Designing an antibody Fv against a PEP-CTERM protein

The target is a PEP-CTERM sorting domain-containing protein from the Telluria group.

Target sequence: MFRTNLVKASVACSILFAAQGAFATTVSCTGVSPAYDISGKVSNTSNCAILSPIDANQNDNSLSTINSGGFFGISNWLFDGKYDNMDSSGGSDTSALFNFTGNNVSGTYIYAGGSPAPQDVMLIFKDGDNTNLVGYLLKMPYGGTYSSPFTDPPFPLNGASTVHNISHISVYYRNGDGSGDSGGGEVPEPATLALLGLGLLGMTKLRRKG

Starting Fv, with VH and VL each numbered sequentially: VH: QVQLQESGPGLVKPSETLSLTCTVSGFSISGNKWHWVRQAPGKGLEWLGVIRHGGRTYYNTPFTSRLTISVDTSKNQFSLKLSSVTAADTAVYYCARFLFSQKNHWGQGTLVTVSS VL: EIVLTQSPDFQSVTPKEKVTITCRASQSVSELLHWYQQKPDQSPKLLIKHISLPDSGIPSRFSGSGSGTDFTLTINSLEAEDAATYYCQQNYSGLITFGQGTKLEIK

Predicted starting complex, target first:
């Protein structure tokens, strides 16, 4: 049972953020119940996060969905493109950073970008029939294999299959040291907004978990 | 530094095949995605198609029956063939690489005139 | 096919004025909307990527905005060297299309 001091002036503001704060935020791939670590479903990665559920009307490659989710503490992701319309023979690849091969179960992602590579790059996987996203922060030098992360556990896949097919894979990056935003330090970091938005609902959780 | 340079005949007769080559220097052609874009005199930019890993191509719809894009990795080049040309195919032809995370690269462009 | 329609087709402008060019997409392009400048006898030059992010070395007087299907390139305080043709471009869903172009001339 959480007992916490709701402290400082943000308690009153937290009610407003909590009411508007259907901020779906990511959880670590190791922080799910029942426990099953899907981090290894994509090779050459440094981190793995889940955003679930998303709204069934949301396109998973919506920049607002991705940046509001706060994948890896970053909220200024840029969309590169996607590997989509996959079947047993391949798919449609609009990514500039990678050449994808494979199907909606497994394949490869081979770096096709220039030098220097973007410092932060992630892949976002969406399942076909559910509202689940799994993100993988990639490790330099970029390139590796993928397999569908949509297994039961940790996802409740409703019966007939122990794995769901990938609907598509989206590629996101961040330019060098910055957001594409204009200057100036006046906008709070997304982690600050997420903490503030979660403060009323789970301030003790955030402070306890770190 | 990456450079792209178009080459090929500047004059092509109607009904023949327009053939251009883009030579890539300062970067390996393998594993990258390479585009052709054209611009008729006094007109706007028109994307023709792309070639990517494994020789896979994707062509703009009006060109699917006439356009072939190919790669020669041993020469670090990619090529355009456009069959059955007419005067409407007179344009400046650009090769390009679109990489918005870093830098786009365009060739200087080459004018191809279709005339008898 | 995603059609990009620019407005205006042509504009004659006095230096130091603010110029606004619009681009309307026939469907959402998921932030894959970019702006180019092309001077006579030159290759296109990228100005703005991802709706609003200036490319490296682009003067601060150029800015982009928009969402959904409606996008705007703005030149705050036009300079004589900005006389050129401007194109929007989308690269969503594997097909690339360009707007028809907007030619700016200096009065």
């Amino acid at each position: 049972m959480f007992r916490t001091n709701l402290v400082k002036a943000s308690v009153a503001c937290s009610i407003l953020f909590a009411a508007q704060g259907a901020f779906a935020t990511t959880v670590s791939c190791t922080g799910v119940s029942p426990a099953y670590d899907i981090s290894g479903k994509v090779s050459n990665t440094s981190n793995c996060a889940i955003l679930s559920p998303i709204d069934a009307n949301q396109n998973d490659n919506s920049l607002s969905t991705i940046n509001s989710g706060g994948f890896f503490g970053i909220s200024n992701w840029l969309f590169d493109g996607k590997y989509d319309n996959m079947d047993s023979s391949g798919g449609s690849d609009t990514s500039a950073l990678f050449n994808f091969t494979g199907n909606n179960v497994s394949g490869t992602y081979i770096y096709a970008g220039g030098s220097p590579a973007p410092q932060d790059v992630m892949l976002i996987f969406k399942d076909g029939d559910n509202t689940n996203l799994v993100g993988y922060l990639l490790k330099m030098p970029y390139g590796g294999t993928y397999s569908s992360p949509f297994t039961d556990p940790p996802f409740p896949l409703n019966g007939a299959s122990t794995v769901h097919n990938i609907s598509h894979i989206s590629v996101y990056y961040r330019n060098g040291d910055g957001s594409g935003d204009s200057g100036g330090g006046e906008v709070p970091e997304p982690a600050t907004l997420a903490l503030l938005g979660l403060g009323l609902l789970g301030m003790t959780k955030l402070r306890r978990k770190g | 530094q990456v450079q792209l340079q178009e080459s090929g005949p500047g004059l092509v007769k109607p009904s023949e095949t327009l053939s251009l080559t883009c030579t890539v220097s300062g970067f390996s052609i393998s594993g990258n995605k390479w585009h052709w874009v054209r611009q008729a005199p006094g007109k706007g930019l028109e994307w023709l198609g792309v070639i990517r890993h494994g020789g896979r191509t994707y062509y703009n719809t009006p060109f699917t029956s006439r356009l072939t894009i190919s790669v020669d990795t041993s020469k670090n080049q990619f090529s355009l063939k456009l069959s059955s040309v007419t005067a409407a195919d007179t344009a400046v032809y650009y090769c390009a690489r679109f990489l918005f995370s870093q830098k786009n690269h365009w060739g200087q462009g080459t004018l191809v005139t279709v005339s008898s | 096919e995603i059609v990009l329609t620019q407005s205006p087709d042509f504009q004659s402008v006095t230096p130091k004025e603010k110029v606004t060019i619009t681009c309307r997409a026939s469907q959402s392009v998921s932030e894959l909307l970019h702006w180019y400048q092309q001077k006579p006898d030159q290759s296109p030059k990228l100005l703005i990527k991802h709706i609003s992010l200036p490319d490296s070395g682009i003067p601060s007087r150029f800015s982009g905005s928009g969402s959904g299907t409606d996008f705007t390139l703005t030149i705050n305080s036009l300079e004589a060297e900005d006389a050129a043709t401007y194109y929007c471009q989308q690269n969503y869903s594997g097909l690339i299309t360009f707007g028809q172009g907007t030619k700016l001339e200096i009065k």

All structures and binding outcomes here are computed predictions, not laboratory measurements.

1. VH Asn32 grazes target Asn99 and Ala112, VH Arg52 hydrogen-bonds to target Asp93's backbone, and VL His50 rests against target Leu78 and Tyr173, hydrogen-bonding to the latter. How does changing VH Asn32 to Met, VH Arg52 to Asn and VL His50 to Trp affect the starting design? Prediction: The variant probably underperforms it badly. No reliable pose emerges. Lost hydrogen bonds or tryptophan's bulk could be responsible.

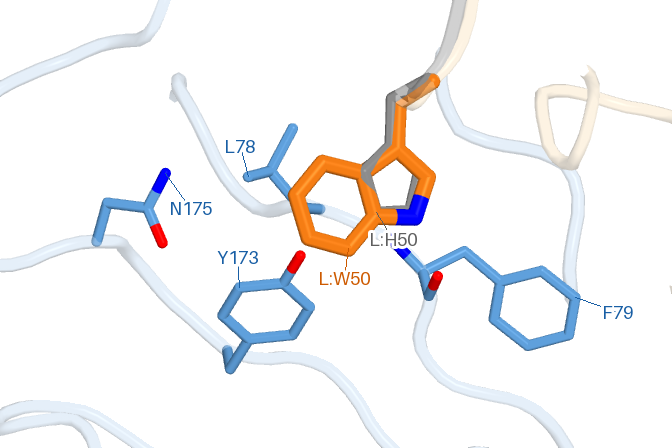
VL His50 to Trp, overlaid on the earlier pose, with the old side chain gray, the new one orange and target Leu78, Phe79 and Tyr173 blue. These views use one predicted model apiece and draw its polar contacts as dashes; the text goes by what most predictions agree on, which may be fewer bonds.

2. VH Arg97 skims target residues 112 to 114, VL Leu53 lies against target Leu78, and VL Gly94 brushes target Thr94. How does combining VH Arg97 to Phe, VL Leu53 to Thr and VL Gly94 to His stack up against the running best? Prediction: Far behind it. The complex cannot be modelled confidently. Threonine may weaken a hydrophobic pairing of leucines, though either other replacement could contribute.

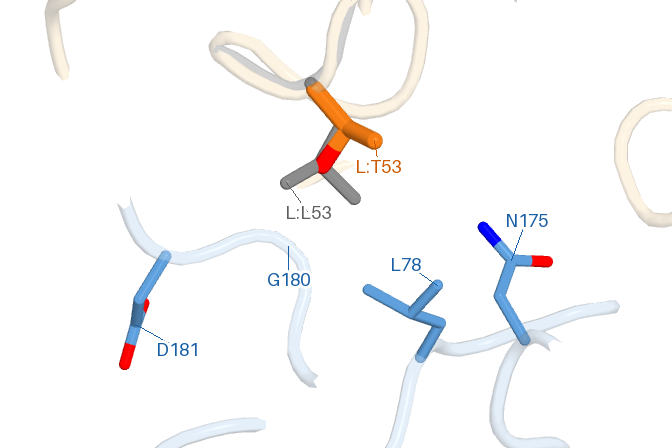
VL Leu53 to Thr, overlaid on the earlier pose near target Leu78 and Asn175.

3. VL Glu31, in CDR-L1, leans on target Leu63. Does Glu31 to Leu make a stronger or weaker binder than the running best? Prediction: A much weaker one. Pairing two leucines sounds attractive, yet no convincing pose results. This loop position may prefer a polar side chain despite its greasy neighbor.

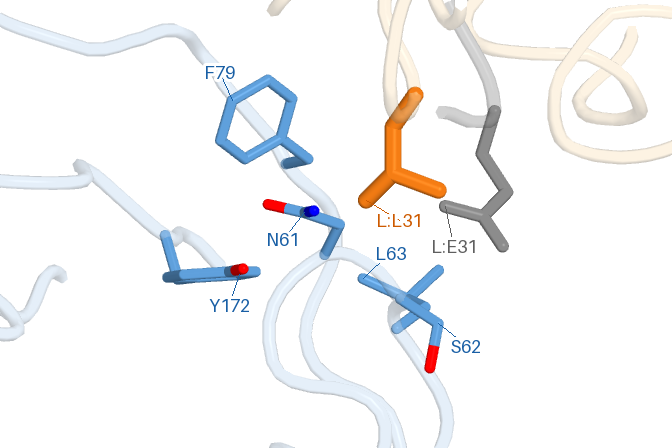
VL Glu31 to Leu beside target Asn61, Ser62 and Leu63.

4. VH Ser101, in CDR-H3, nestles against target Leu97 and Tyr173. What does Ser101 to Ile do to binding? Prediction: It probably falls far below the running best. The Fv has no dependable placement, perhaps because a larger, branched side chain cannot fit where serine does.

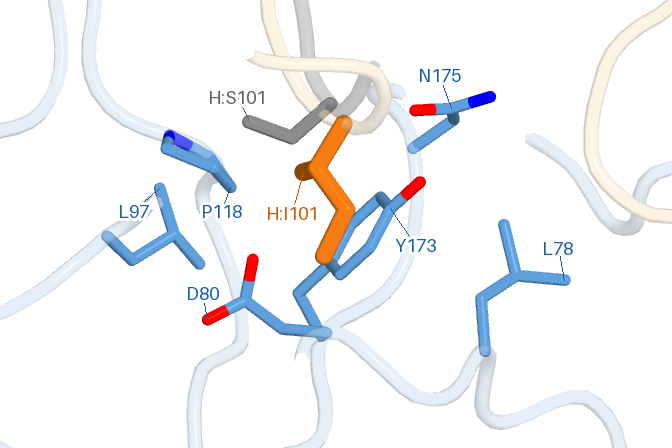
VH Ser101 to Ile, overlaid on the earlier pose near target Leu97 and Tyr173.

5. VH Lys33 forms a salt bridge with target Asp93 and hydrogen-bonds to the target backbone at Ser95 and Phe98. VL Leu53 and Tyr92 cover target Leu78 and Phe79, respectively. Where do VH Lys33 to Tyr, VL Leu53 to Arg and VL Tyr92 to Gln leave the variant against the running best? Prediction: Far behind. No trustworthy pose remains. Removing a charged anchor while making two hydrophobic contacts polar plausibly costs too much.

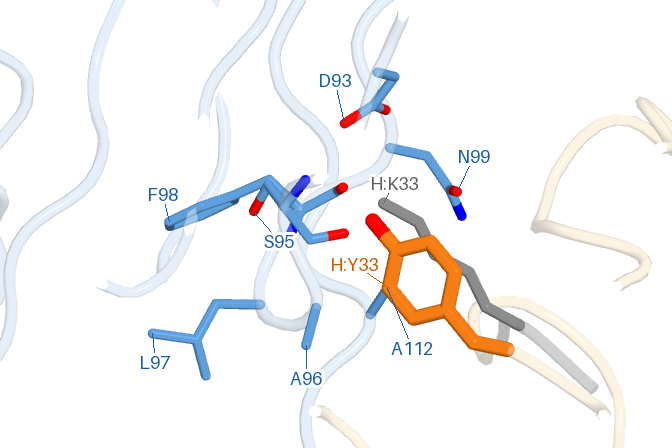
VH Lys33 to Tyr, overlaid on the earlier pose near target Asp93, Ser95 and Phe98.

6. VH Leu99, in CDR-H3, sits on target Ala96 and Gly113. Is the Leu99 to Val variant stronger or weaker than the running best? Prediction: A weaker binder. Valine only grazes both residues, suggesting that its shorter reach loosens the packing in this setting.

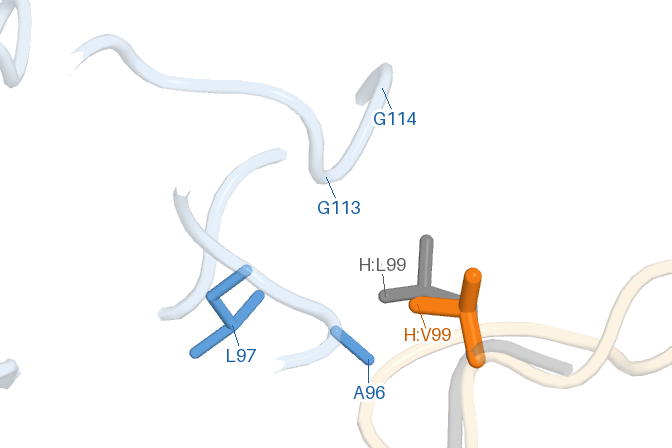
VH Leu99 to Val beside target Ala96 and Gly113.

7. VL Ser30 hydrogen-bonds to target Asn61's backbone, while VL Glu31 contacts target Leu63. How does Ser30 to Asp with Glu31 to Ser compare with the running best, still the starting design? Prediction: Ahead of it, so both carry forward. The pose shifts, with Asp30 brushing target Ser62 and Leu63 and Ser31 keeping the Leu63 contact. Moving the negative charge while keeping position 31 polar may suit this target loop, but the contacts alone do not explain the gain.

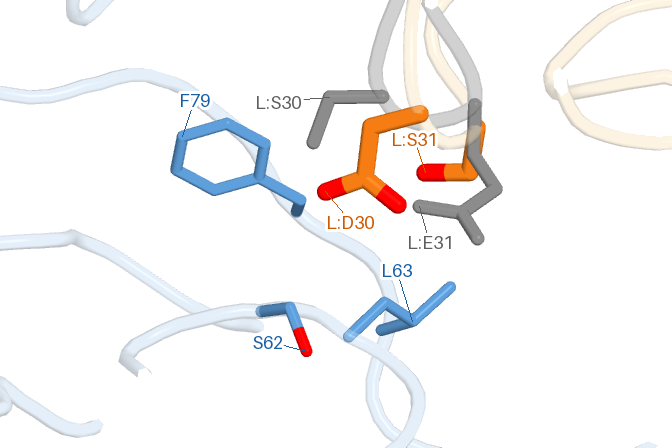
VL Ser30 to Asp and Glu31 to Ser, in the new pose near target Ser62, Leu63 and Phe79.

8. VL Ser56, in CDR-L2, and VL Thr97, in CDR-L3, make no consistent target contact. How do Ser56 to Gly and Thr97 to Gly affect the binder? Prediction: It probably underperforms the running best. Neither glycine engages the target, but the pose moves. VH Phe100 gains a backbone hydrogen bond to target Tyr173, and VH Ser101 gains packing against target Leu97. These contacts do not explain the loss; extra loop flexibility might.

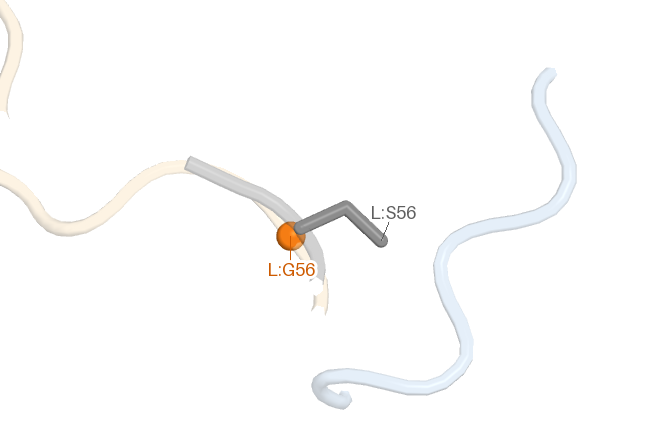
VL Ser56 to Gly in the new pose, with no target residue close enough to draw.

9. VH Phe98 lightly contacts target Ala96, and VL His50 meets target Leu78 and Tyr173. Do VH Phe98 to Leu and VL His50 to Phe strengthen or weaken the running best? Prediction: They weaken it greatly. No credible pose appears. Phenylalanine cannot reproduce histidine's hydrogen bond to Tyr173, although the VH replacement could also disturb CDR-H3.

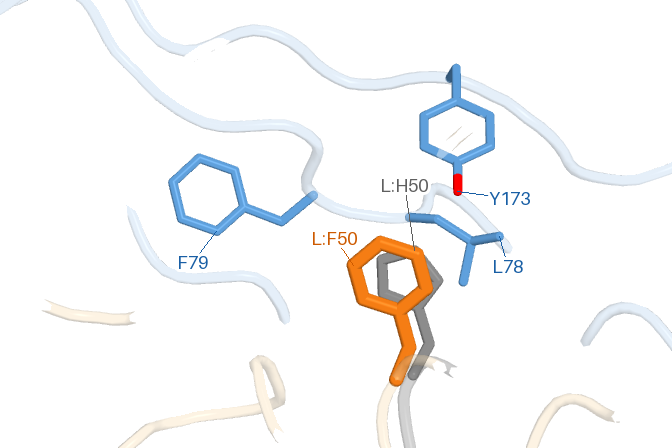
VL His50 to Phe, overlaid on the earlier pose near target Leu78, Phe79 and Tyr173.

10. VL Gly94, in CDR-L3, just reaches target Thr94. How does Gly94 to Tyr stack up against the running best? Prediction: Ahead of it, and the replacement is kept. Tyrosine settles against target Ser92 as the pose shifts. VH Lys33 trades packing against target Ser95 for Asn99, VH Tyr58 takes over from VH Arg52 in hydrogen-bonding to target Asp93's backbone, and VL Asp30 meets target Phe79. The ring likely fills space that glycine leaves empty.

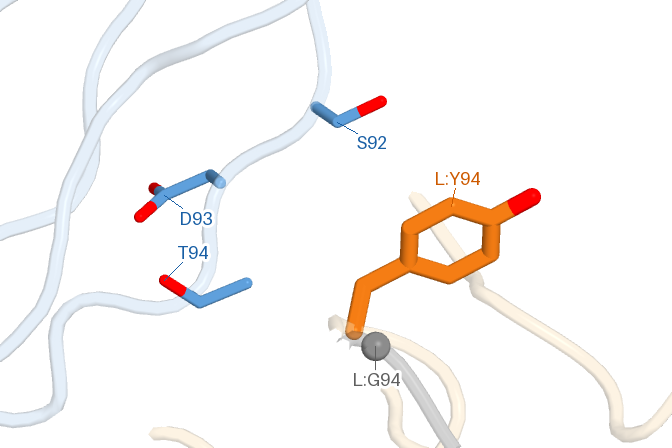
VL Gly94 to Tyr beside target Ser92, Asp93 and Thr94.

11. VH Asn32 skims target Ala112 and Gly113, and VH Phe100 grazes target Tyr173. What effect do Asn32 to Lys and Phe100 to Arg have? Prediction: The variant probably does far worse than the running best. Its pose is unresolved. Two added positive charges may be poorly accommodated together, but such faint original contacts explain little.

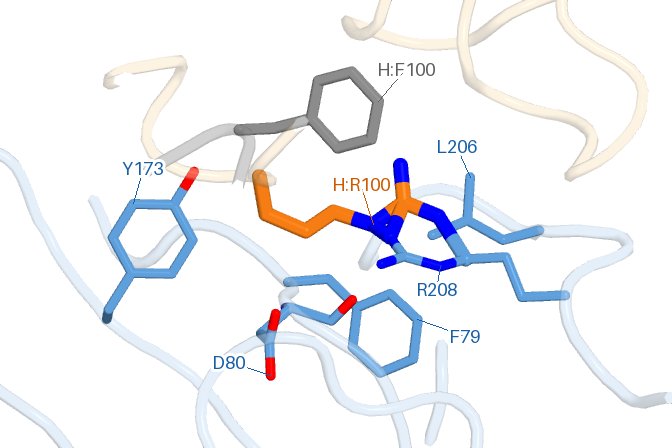
VH Phe100 to Arg near target Phe79, Asp80 and Tyr173.

12. VH Gly31 hydrogen-bonds through its backbone to target Asn99, and VL Ser31 brushes target Leu63 and Phe79. VH Gln102 hydrogen-bonds to target Tyr111 and the backbone of Gly114 and Pro116. How does combining VH Gly31 to Leu, VH Gln102 to His and VL Ser31 to Met compare with the running best? Prediction: Behind it. Leu31 keeps the backbone bond, and Met31 presses against Leu63. His102 contacts target Gly114 and Pro118 but retains only the Pro116 hydrogen bond. Although new bonds form elsewhere, a hydrophobic residue at VL position 31 may again be unfavorable; its effect is not isolated here.

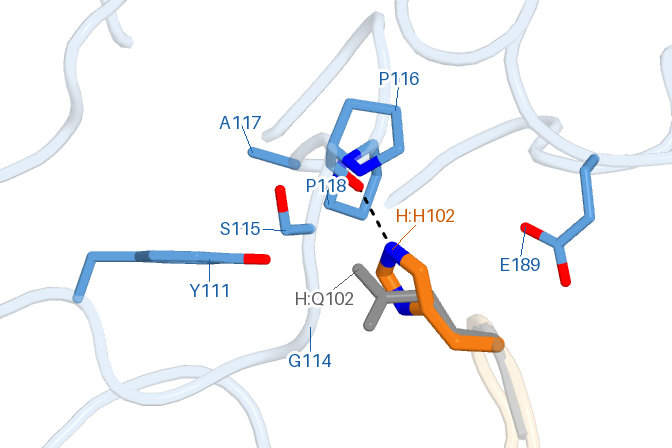
VH Gln102 to His beside target Tyr111, Gly114, Pro116 and Pro118.

13. VH Gln102 ties CDR-H3 to target Tyr111, Gly114 and Pro116. Is Gln102 to Phe alone stronger or weaker than the running best? Prediction: Neither; it binds about equally, and glutamine stays. Phenylalanine gives up the hydrogen bonds and lies against Pro116. Packing an aromatic ring on proline may offset that loss.

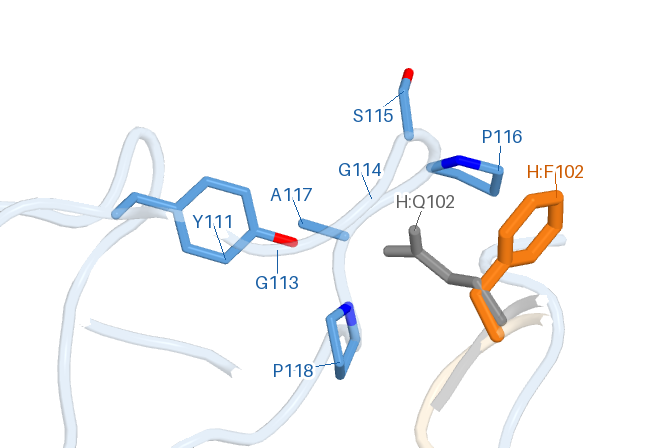
VH Gln102 to Phe beside target Tyr111, Gly114 and Pro116.

14. VH Asn32 grazes target Ala112 and Gly113, and VH Leu99 covers target Ala96 and Gly113. VH His53 rests on target Asn99 and Ile110, with a backbone hydrogen bond to Asn99. How do Asn32 to Lys, His53 to Leu and Leu99 to Val affect the binder? Prediction: It probably outperforms the running best, and all three carry forward. Lys32 and Leu53 preserve their predecessors' contacts, while Val99 retains Ala96. VH Arg97 gains a hydrogen bond to target Ala112's backbone, and VH Gln102 reaches target Pro118. Leucine may suit hydrophobic Ile110 better, but no single replacement can claim the gain. Val99 loses on its own in variant 6, so context appears to matter.

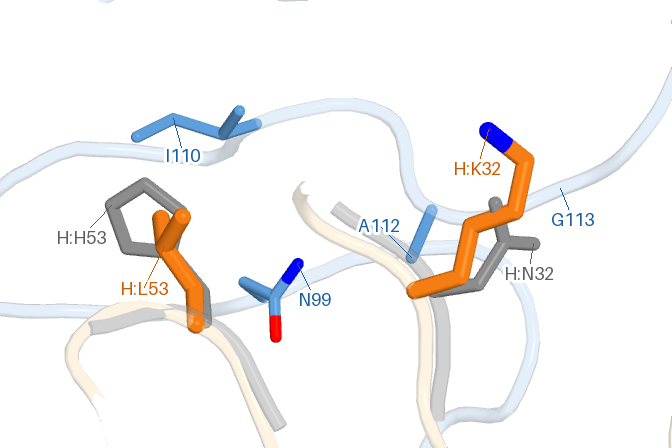
VH His53 to Leu and Asn32 to Lys, in the new pose near target Asn99, Ile110 and Ala112.

15. VH Phe100 skims target Tyr173, while VH Ser101 fits against target Leu97 and Tyr173. How does Phe100 to Arg with Ser101 to Ala fare against the running best? Prediction: Behind it. Arg100 still only grazes Tyr173, and Ala101 keeps its packing while adding a backbone hydrogen bond to target Asn175. The shifted pose brings VH Lys32 against target Gly113, but VH Val99 and Gln102 lose their packing against target Ala96 and Pro118. Those losses may outweigh the gains.

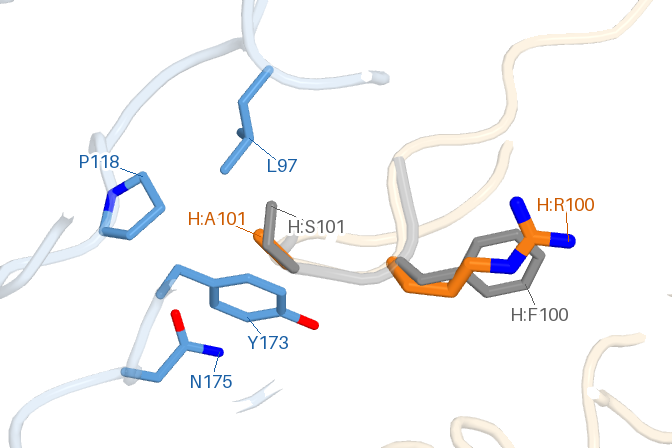
VH Ser101 to Ala and Phe100 to Arg, in the new pose near target Leu97, Tyr173 and Asn175.

16. VH Lys33 pairs with target Asp93, VH Gln102 bonds to target Tyr111 and the following loop, and VL His50 bonds to target Tyr173. Do VH Lys33 to Thr, VH Gln102 to Thr and VL His50 to Phe give a stronger or weaker binder than the running best? Prediction: A far weaker one. No reliable complex emerges. Since variant 13 tolerates losing glutamine's bonds, the lysine and histidine replacements are the likelier causes.

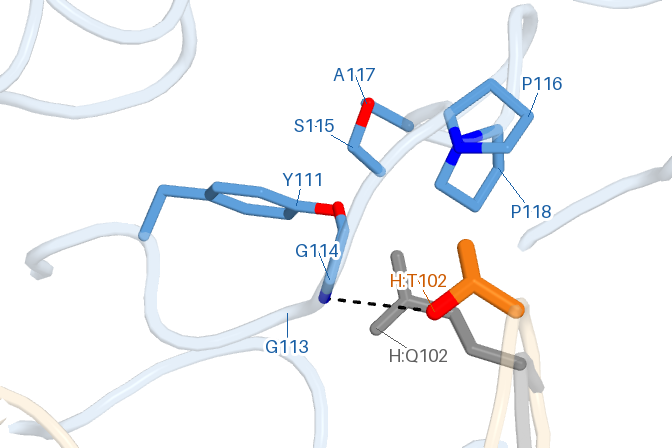
VH Gln102 to Thr near target Tyr111, Gly114 and Pro116.

The overall best is variant 14, predicted to bind far better than the start and modelled with a confident interface. It carries VH Asn32 to Lys, His53 to Leu and Leu99 to Val, plus VL Ser30 to Asp, Glu31 to Ser and Gly94 to Tyr.

Final Fv: VH: QVQLQESGPGLVKPSETLSLTCTVSGFSISGKKWHWVRQAPGKGLEWLGVIRLGGRTYYNTPFTSRLTISVDTSKNQFSLKLSSVTAADTAVYYCARFVFSQKNHWGQGTLVTVSS VL: EIVLTQSPDFQSVTPKEKVTITCRASQSVDSLLHWYQQKPDQSPKLLIKHISLPDSGIPSRFSGSGSGTDFTLTINSLEAEDAATYYCQQNYSYLITFGQGTKLEIK

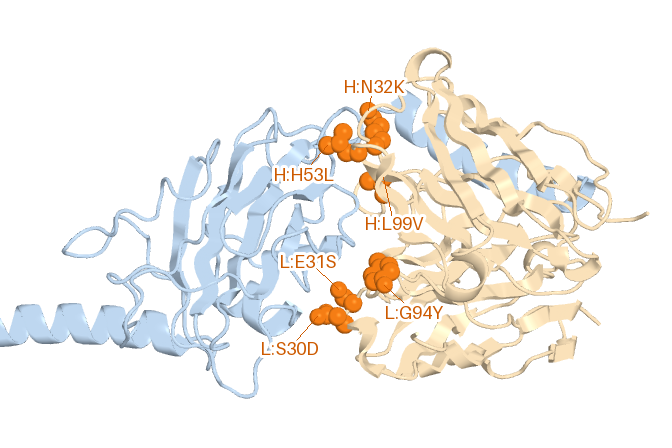
The final complex, with the target pale blue, the binder pale orange and side chains that differ from the start as orange spheres.

Against this target, the predictions favor polar anchors surrounded by well-fitted packing. Positively charged VH Lys33 and Arg52 pair with target Asp93, and VL His50 hydrogen-bonds to target Tyr173. Hydrophobic or aromatic VL Leu32, Leu53 and Tyr92 cover target Leu78 and Phe79, while aliphatic VH Leu53 and Val99 meet target Ile110 and Ala96. VL Tyr94, against target Ser92, is the only replacement that helps on its own. Serine suits VH position 101 and, beside Asp30, VL position 31. VH position 102 accepts glutamine or phenylalanine.

The predictions disfavor branched bulk at VH position 101 and large hydrophobic residues at VL position 31. More tentatively, because these replacements come only in combinations, they argue against removing VH Lys33 or VL His50, placing arginine at VH position 100, or putting glycines at VL positions 56 and 97.